# Editing a nanobody against a Streptomyces tetratricopeptide repeat protein

Target, a tetratricopeptide repeat protein from Streptomyces (possibly one domain of it): MLGEDNPHTLRTRNNLAFAHQSAGDLGQAIPLFKQTNEDIVRVLGDSHPATRAVAANLAAVLGARGTGGPTFKK

Starting binder, a nanobody (VHH): QVQLQESGGGLVQPGGSLRLSCIASGRTSDIDLMGWFRQVPGKERTFVSGIDWDDDSTYYVNSVKGRFTISRDRAKNTVYLQMNSLKPEDTAVYYCAAILFGGRSIYWGQGTQVTVSS

Predicted starting complex, target first:
């Protein structure tokens, strides 16, 4: 069944968003990365490796998409 | 690197069942998540189901909830997808995916065809 939000769920949300990105489904990937990035910064802080991984994935997917998500502005 | 090999696809009638398997080999110690995506010709691969390799939490796209069940055998590095009550819209190539290193690497299988037709 579906899990709840928590550090484990946030890691899995990042993994799932990354899988969507890798599959080319940016319509699912981008919103999930954005939500996960906001939540993981709040839960784990910006220096945690998991937070850095999410931020890097978000930046990469926004650069690849090019739809109002600038590669250089965030 | 990780190699993934799917099996279990085939042709079934609506309402039928299939069980997909995916065996991971190679550098498998850092798998975080395994799961299934599917692709209809001319469209992108879309998520079907996944299972977290640490805590066994399972995830499904809404259109398959209650019909598909993901499970795994950690000792064999194998994930399964039991597909029941199959519908024509489930027709697709099903790809196994393995995600490693906190979402930094992903590996795909070659895919297995599932066809649901009268």
């Amino acid at each position: 069944m579906l899990g709840e939000d928590n550090p484990h769920t946030l890691r899995t949300r990042n993994n799932l968003a990354f899988a969507h990105q890798s599959a080319g489904d940016l319509g699912q990937a981008i919103p999930l990365f954005k939500q996960t990035n906001e939540d993981i910064v709040r839960v784990l802080g910006d220096s945690h490796p998991a937070t850095r991984a999410v931020a890097a994935n978000l930046a990469a997917v926004l650069g690849a998409r090019g739809t109002g998500g600038p590669t250089f502005k965030k | 690197q990780v190699q993934l090999q799917e099996s279990g696809g085939g042709l079934v009638q609506p309402g039928g069942s299939l069980r997909l398997s995916c065996i991971a080999s190679g550098r498998t110690s850092d798998i975080d998540l395994m799961g299934w995506f599917r692709q209809v010709p001319g469209k992108e691969r879309t998520f079907v189901s996944g299972i977290d390799w640490d805590d066994d939490s399972t995830y499904y796209v809404n259109s398959v909830k209650g019909r598909f069940t993901i499970s795994r055998d950690r000792a064999k590095n194998t994930v399964y997808l039991q597909m029941n009550s199959l519908k024509p819209e489930d027709t697709a190539v099903y790809y196994c995916a393995a995600i490693l290193f906190g979402g930094r690497s992903i590996y795909w299988g070659q895919g297995t065809q599932v066809t649901v037709s009268s």

The site was a largely helical surface, polar around target Arg11, Thr12, Asn14 and Asn15 and more hydrophobic around Leu16, Phe18, Ala19 and Ala23. The binder's CDR loops supplied salt bridges and hydrogen bonds to the polar part, while CDR3 and framework residues Phe37, Phe47 and Trp108 covered the rest. Numbering is sequential along each chain, not by an antibody scheme.

All structures and outcomes here were computed, not measured. Each step edited the baseline, meaning the best design up to that point.

## Step 1: Asp32Glu

Binder Asp32, in CDR1, formed a salt bridge with target Arg11. After Asp32Glu, the binder showed a predicted gain in affinity over the starting design and became the baseline.

Glu32 kept the salt bridge, lay against Arg11 and hydrogen-bonded to target Asn15. The extra methylene probably let the same acidic group reach more of the polar patch.

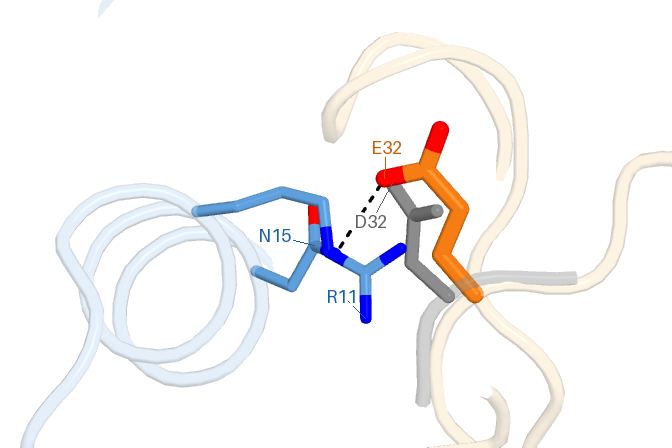
Asp32Glu beside target Arg11 and Asn15, with the old side chain in gray, the new one in orange and target residues in blue. In every panel, a dashed line is a polar contact in that particular model; the text counts only contacts that most of the models share.

## Step 2: Tyr59Trp

In CDR2, binder Tyr59 rested against target Asp5, Pro7, Thr12 and Leu16. Tyr59Trp yielded a binder predicted to grip the target far less firmly, and it was dropped.

The variant could not be placed reliably on the target. The larger indole may not have fitted the tyrosine's space.

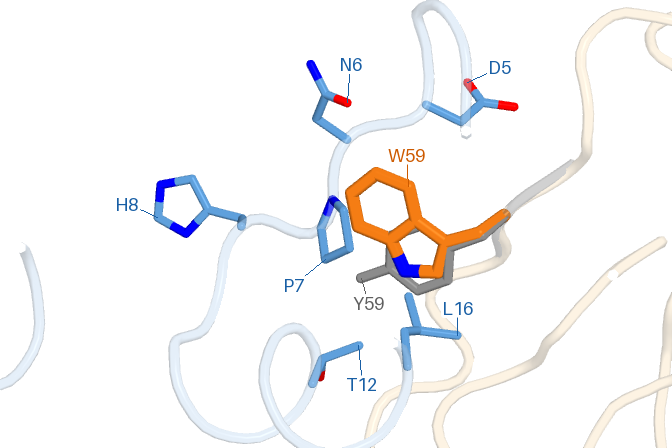
Tyr59Trp laid onto the earlier design's pose, near target Asp5, Pro7, Thr12 and Leu16.

## Step 3: Thr58Ala/Gly102Trp

Binder Thr58 (CDR2) only grazed target Asp5, and Gly102 (CDR3) made a backbone hydrogen bond to target Asn14. The predicted binding verdict on Thr58Ala/Gly102Trp was an improvement, and both edits entered the baseline.

Ala58 had no lasting contact. Trp102 kept the backbone bond, added another to target Asn57, and packed against target Leu10, Arg11, Asn14, Ile40, Ala50 and Val54. The pose shifted, bringing binder Asp52 and Asp55 onto target His8 and separating binder Glu44 from the like-charged target Asp25. Covering a hydrophobic patch with the indole was a plausible source of the gain, though neither edit was tried alone.

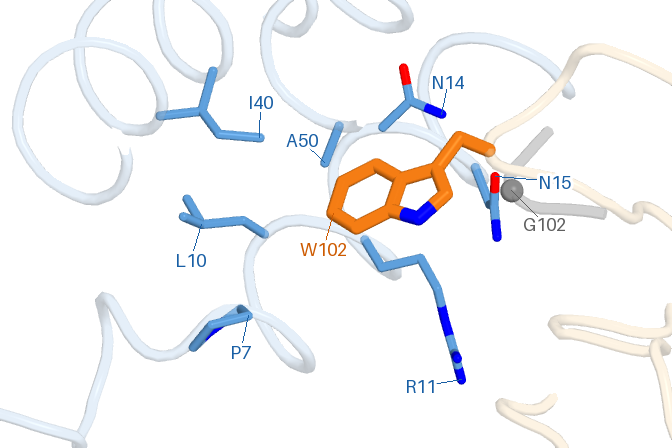
Gly102Trp with target Leu10, Arg11, Asn14, Ile40 and Ala50.

## Step 4: Asp52Arg/Ile99Leu

Binder Asp52 (CDR2) hydrogen-bonded to target His8 and Thr12, while Ile99 (CDR3) sat against target Asn15, Phe18 and Ala19. Under Asp52Arg/Ile99Leu, predicted affinity went down, and the baseline stood.

Arg52 still touched His8 and Thr12 but hydrogen-bonded to target Thr9 instead, and Leu99 lost Phe18. Either a long cation near target Arg11 or leucine's different branching could have been responsible.

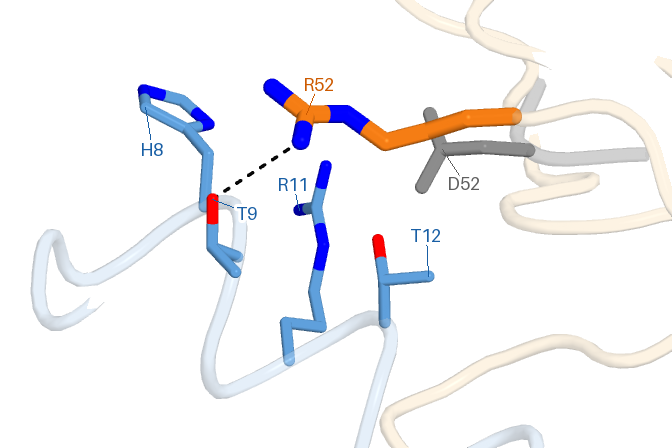
Asp52Arg with target His8, Thr9, Arg11 and Thr12.

## Step 5: Ile106Met

Binder Ile106, in CDR3, leaned on target Phe18. After Ile106Met, computed affinity was about level with the baseline, and the edit was not kept.

Met106 touched both Phe18 and target Ser22. Either hydrophobic side chain seemed adequate here.

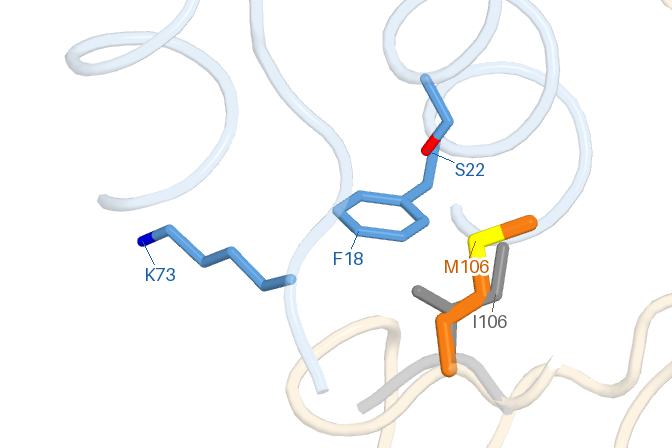
Ile106Met with target Phe18, Ser22 and Lys73.

## Step 6: Asp54Glu

Binder Asp54, in CDR2, touched target His8 and formed a salt bridge with target Arg11. Asp54Glu yielded a binder expected to grip about as firmly as the baseline, which stayed unchanged.

Glu54 retained both contacts and added a hydrogen bond to His8. The charge probably mattered more than the length of the chain carrying it.

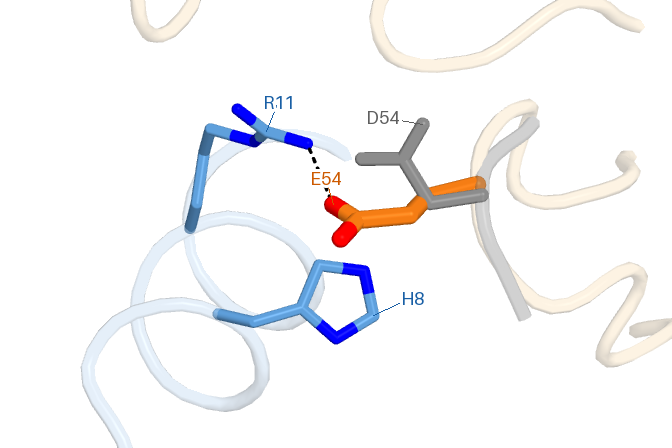
Asp54Glu with target His8 and Arg11.

## Step 7: Tyr59Phe/Ile99Thr

Binder Tyr59 now lay against target Thr12 and Leu16, and Ile99 against target Asn15, Phe18 and Ala19. The verdict on Tyr59Phe/Ile99Thr was that predicted binding worsened, so neither edit was kept.

Phe59 held only Thr12, and Thr99 only Asn15. Lost hydrophobic packing was the likely cost, but the missing tyrosine hydroxyl and the smaller, polar threonine could not be judged separately.

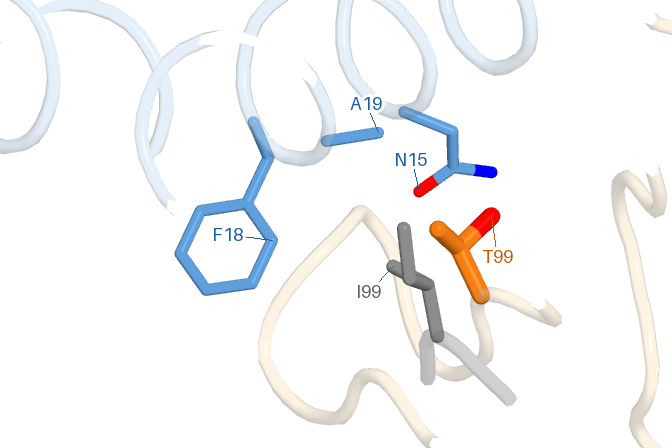
Ile99Thr with target Asn15, Phe18 and Ala19.

## Step 8: Asp52Glu/Asp54Ala

Binder Asp52 hydrogen-bonded to target His8 and Thr12, and Asp54 touched His8 and paired with target Arg11. Under Asp52Glu/Asp54Ala, modelled affinity fell, and the pair was discarded.

Glu52 kept the bond to Thr12 but not to His8, Ala54 made no stable contact, and binder Asp55 also left His8. CDR2 probably suffered from giving up that histidine, the salt bridge, or both.

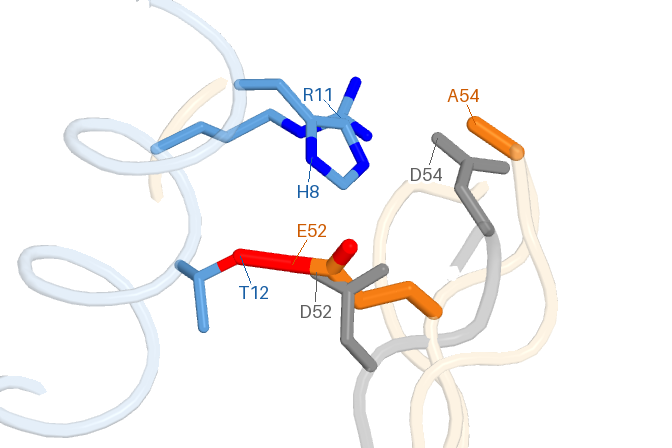
Asp52Glu/Asp54Ala with target His8, Arg11 and Thr12.

## Step 9: Tyr59Leu/Gly103Leu

Binder Tyr59 covered target Thr12 and Leu16, and Gly103 (CDR3) made a backbone hydrogen bond to target Asn15. After Tyr59Leu/Gly103Leu, the binder showed a large predicted loss in affinity, and the baseline stood.

No dependable pose emerged. A side chain at position 103 may have crowded the backbone's approach, although this step could not separate that from the loss of the ring at 59.

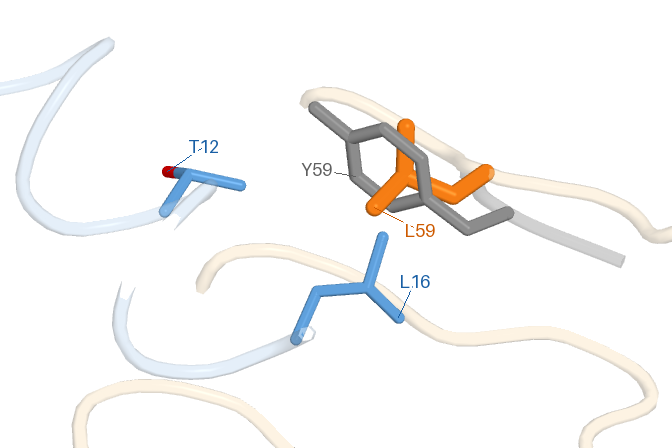
Tyr59Leu with target Thr12 and Leu16.

## Step 10: Gly103Asp

This edit changed only binder Gly103, the backbone partner of target Asn15. Gly103Asp yielded a binder predicted to hold the target far less firmly, and it was dropped.

The modelled complex was too uncertain to show contacts. The position probably needed glycine's small size or its unusual backbone freedom.

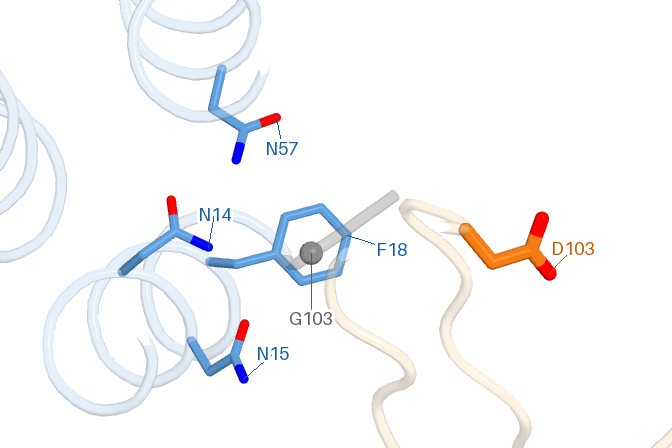
Gly103Asp laid onto the earlier design's pose, with target Asn14, Asn15, Phe18 and Asn57.

## Step 11: Glu32Asp/Trp102Phe

Binder Glu32 lay against target Arg11 and hydrogen-bonded to Asn15, while binder Trp102 covered the patch around target Leu10, Ile40, Ala50 and Val54. The computed verdict on Glu32Asp/Trp102Phe was weaker binding, and neither edit was retained.

Asp32 scarcely reached its partners. Phe102 kept target Arg11, Asn14 and Val54 but lost Leu10, Ile40, Ala50 and the backbone bond to Asn57. Shorter reach at either position could have explained the decline.

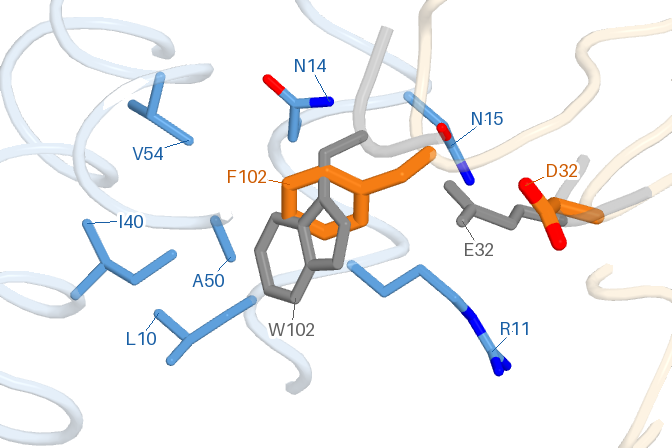
Glu32Asp/Trp102Phe with target Leu10, Arg11, Asn15, Ile40, Ala50 and Val54.

## Step 12: Tyr59Leu

Binder Tyr59, which rested on target Thr12 and Leu16, was the only residue changed. Under Tyr59Leu, predicted affinity went down, and tyrosine stayed.

Leu59 merely brushed both residues, suggesting that a branched aliphatic chain could not replace the ring's flat surface. The loss was smaller than in step 9, implying that Gly103Leu had done additional harm there.

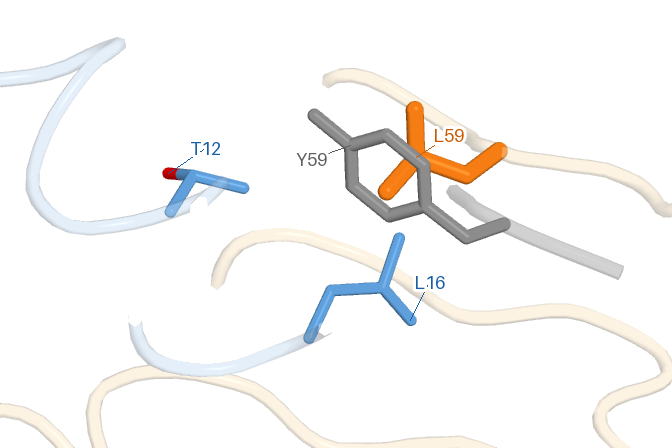
Tyr59Leu beside target Thr12 and Leu16.

## Step 13: Met34Val/Asp54Glu

Binder Met34, in CDR1, had no persistent target contact, while Asp54 touched target His8 and paired with Arg11. After Met34Val/Asp54Glu, the binder showed a large predicted gain in affinity and became the baseline.

Val34 also stayed off the target, and Glu54 added the same His8 hydrogen bond as in step 6. Because Asp54Glu alone had been about neutral, the gain depended on Met34Val, by itself or together with Glu54. The contacts did not explain it, though valine may have altered the packing that supports the loops.

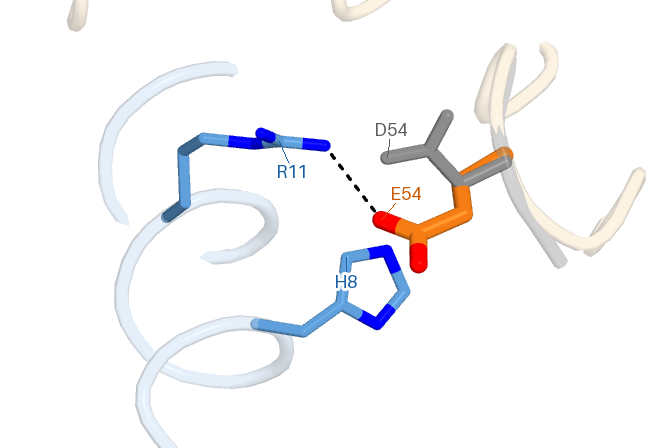
Asp54Glu beside target His8 and Arg11.

## Step 14: Glu32Gln/Leu33Trp

In CDR1, binder Glu32 engaged target Arg11 and Asn15, and binder Leu33 nestled against target Asn15 and Leu16. Glu32Gln/Leu33Trp yielded a binder expected to grip far less firmly, and the baseline stood.

There was no trustworthy pose to inspect. Removing a negative charge beside Arg11 and forcing an indole into leucine's space were both possible causes.

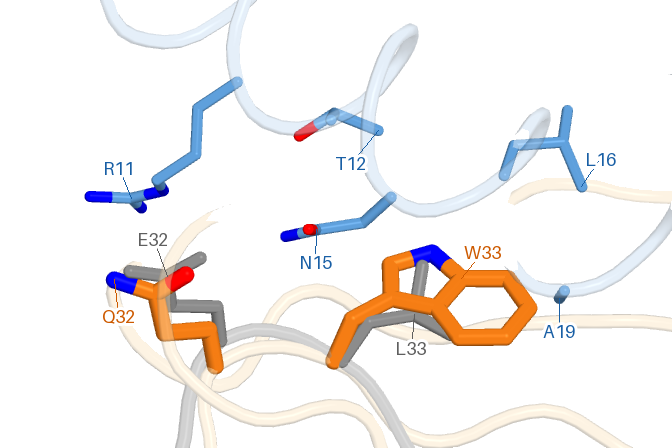
Glu32Gln/Leu33Trp with target Arg11, Thr12, Asn15, Leu16 and Ala19.

## Step 15: Asp52Ser/Tyr59Leu

Binder Asp52 bonded to target His8 and Thr12, and Tyr59 covered target Thr12 and Leu16. The verdict on Asp52Ser/Tyr59Leu was that modelled binding worsened sharply, so both were dropped.

Ser52 bonded only to Thr12, Leu59 touched target Pro7 instead of the tyrosine's partners, and binder Asp55 lost His8. Releasing His8 may have compounded the cost already seen for Tyr59Leu.

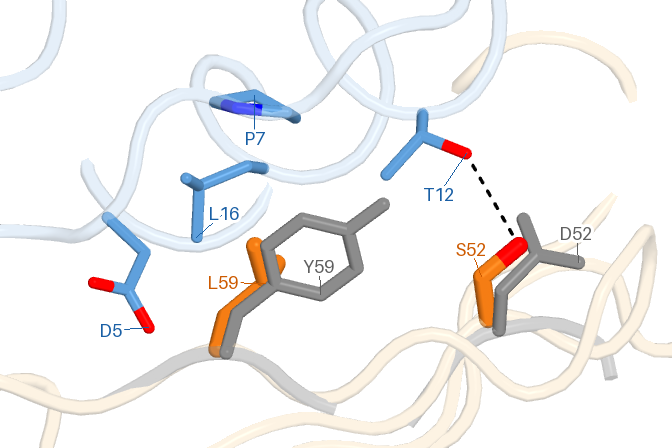
Asp52Ser/Tyr59Leu with target Asp5, Pro7, Thr12 and Leu16, the old binder laid onto the new pose.

## Step 16: Ser105Arg

Binder Ser105, in CDR3, had no consistent contact with the target. Under Ser105Arg, predicted affinity held roughly steady, and serine was retained.

Arg105 found no partner on the target either, which was probably why its bulk and charge mattered little.

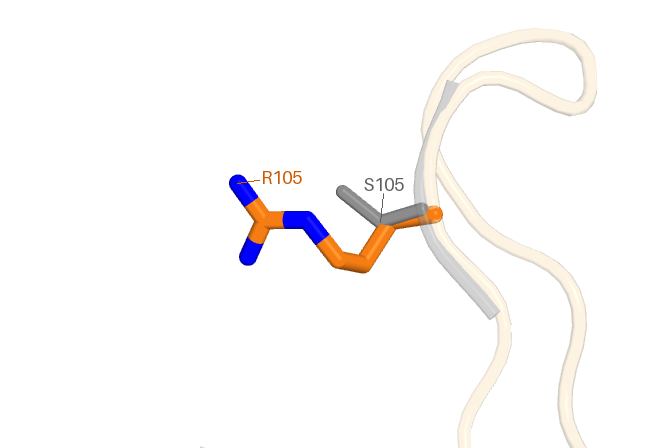
Ser105Arg, with no target residue close enough to be drawn.

## Step 17: Asp52Gly/Trp102Phe

Binder Asp52 hydrogen-bonded to target His8 and Thr12, and Trp102 spanned the patch that included target Leu10 and Ile40. After Asp52Gly/Trp102Phe, the binder showed a large loss in computed affinity, and the baseline stood.

Gly52 hardly met Thr12, and binder Asp55 left His8. Phe102 kept its backbone bonds and picked up target Ala53, but again missed Leu10 and Ile40. Both the lost hydrogen bonds at 52 and the smaller ring may have contributed.

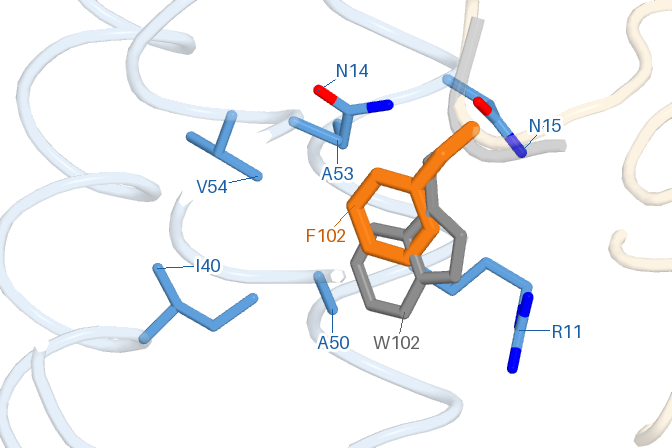
Trp102Phe with target Arg11, Asn14, Ile40, Ala50, Ala53 and Val54.

## Step 18: Ile99Ala/Gly103Ser

Binder Ile99 pressed against target Asn15, Phe18 and Ala19, and binder Gly103 made its backbone bond to Asn15. Ile99Ala/Gly103Ser yielded a binder predicted to hold on far less firmly, and it was discarded.

Ala99 had no stable contact, and Ser103 touched Phe18 without the Asn15 bond. Binder Leu33, Phe37 and Phe47 also lost contacts, suggesting that the CDR3 changes had loosened the wider interface.

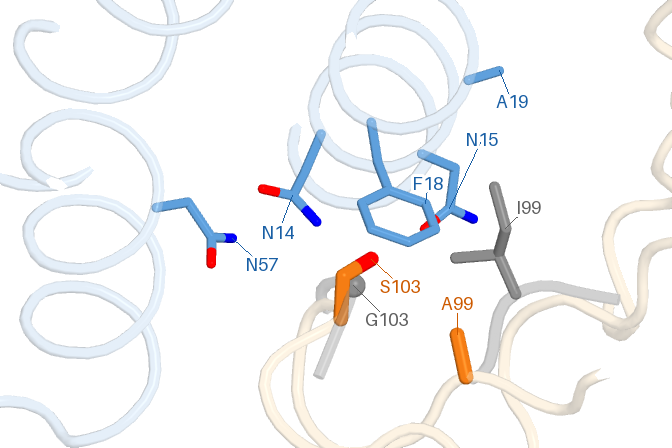
Ile99Ala/Gly103Ser with target Asn14, Asn15, Phe18, Ala19 and Asn57.

## Asp32Glu/Met34Val/Asp54Glu/Thr58Ala/Gly102Trp

The best design overall came from step 13: QVQLQESGGGLVQPGGSLRLSCIASGRTSDIELVGWFRQVPGKERTFVSGIDWEDDSAYYVNSVKGRFTISRDRAKNTVYLQMNSLKPEDTAVYYCAAILFWGRSIYWGQGTQVTVSS

Its predicted binding was far better than the starting design's, and its interface was modelled with moderate confidence.

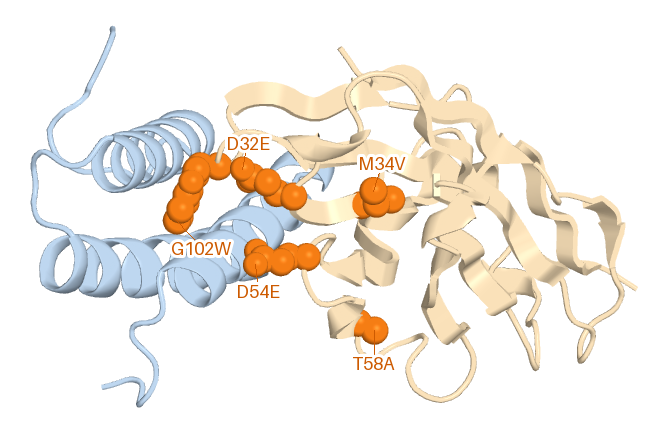
The whole final complex, with the target in pale blue, the binder in pale orange and side chains that differ from the start as orange spheres.

## What this target wanted from a binder

The predictions favored acidic side chains facing target His8, Arg11, Thr12 and Asn15: glutamate at binder position 32, aspartate at 52 and either acid at 54. Every replacement of Asp52 lost the His8 hydrogen bond and fared worse, although each came with a second edit.

For packing, they favored binder Trp102 over the patch around target Leu10 and Ile40, binder Ile99 against target Phe18 and Ala19, and binder Tyr59 against target Thr12 and Leu16. The evidence for 99 and 102 also came only from paired edits. Binder Leu33, Phe37, Phe47 and Trp108 completed the packing surface. Away from the target, Val34 was favored alongside Glu54, while positions 105 and 106 tolerated the substitutions tried.

The predictions argued against adding a side chain at binder Gly103, replacing Tyr59 with tryptophan or leucine, and combinations that shrank 99 or 102, enlarged 33 or removed the acids around target Arg11.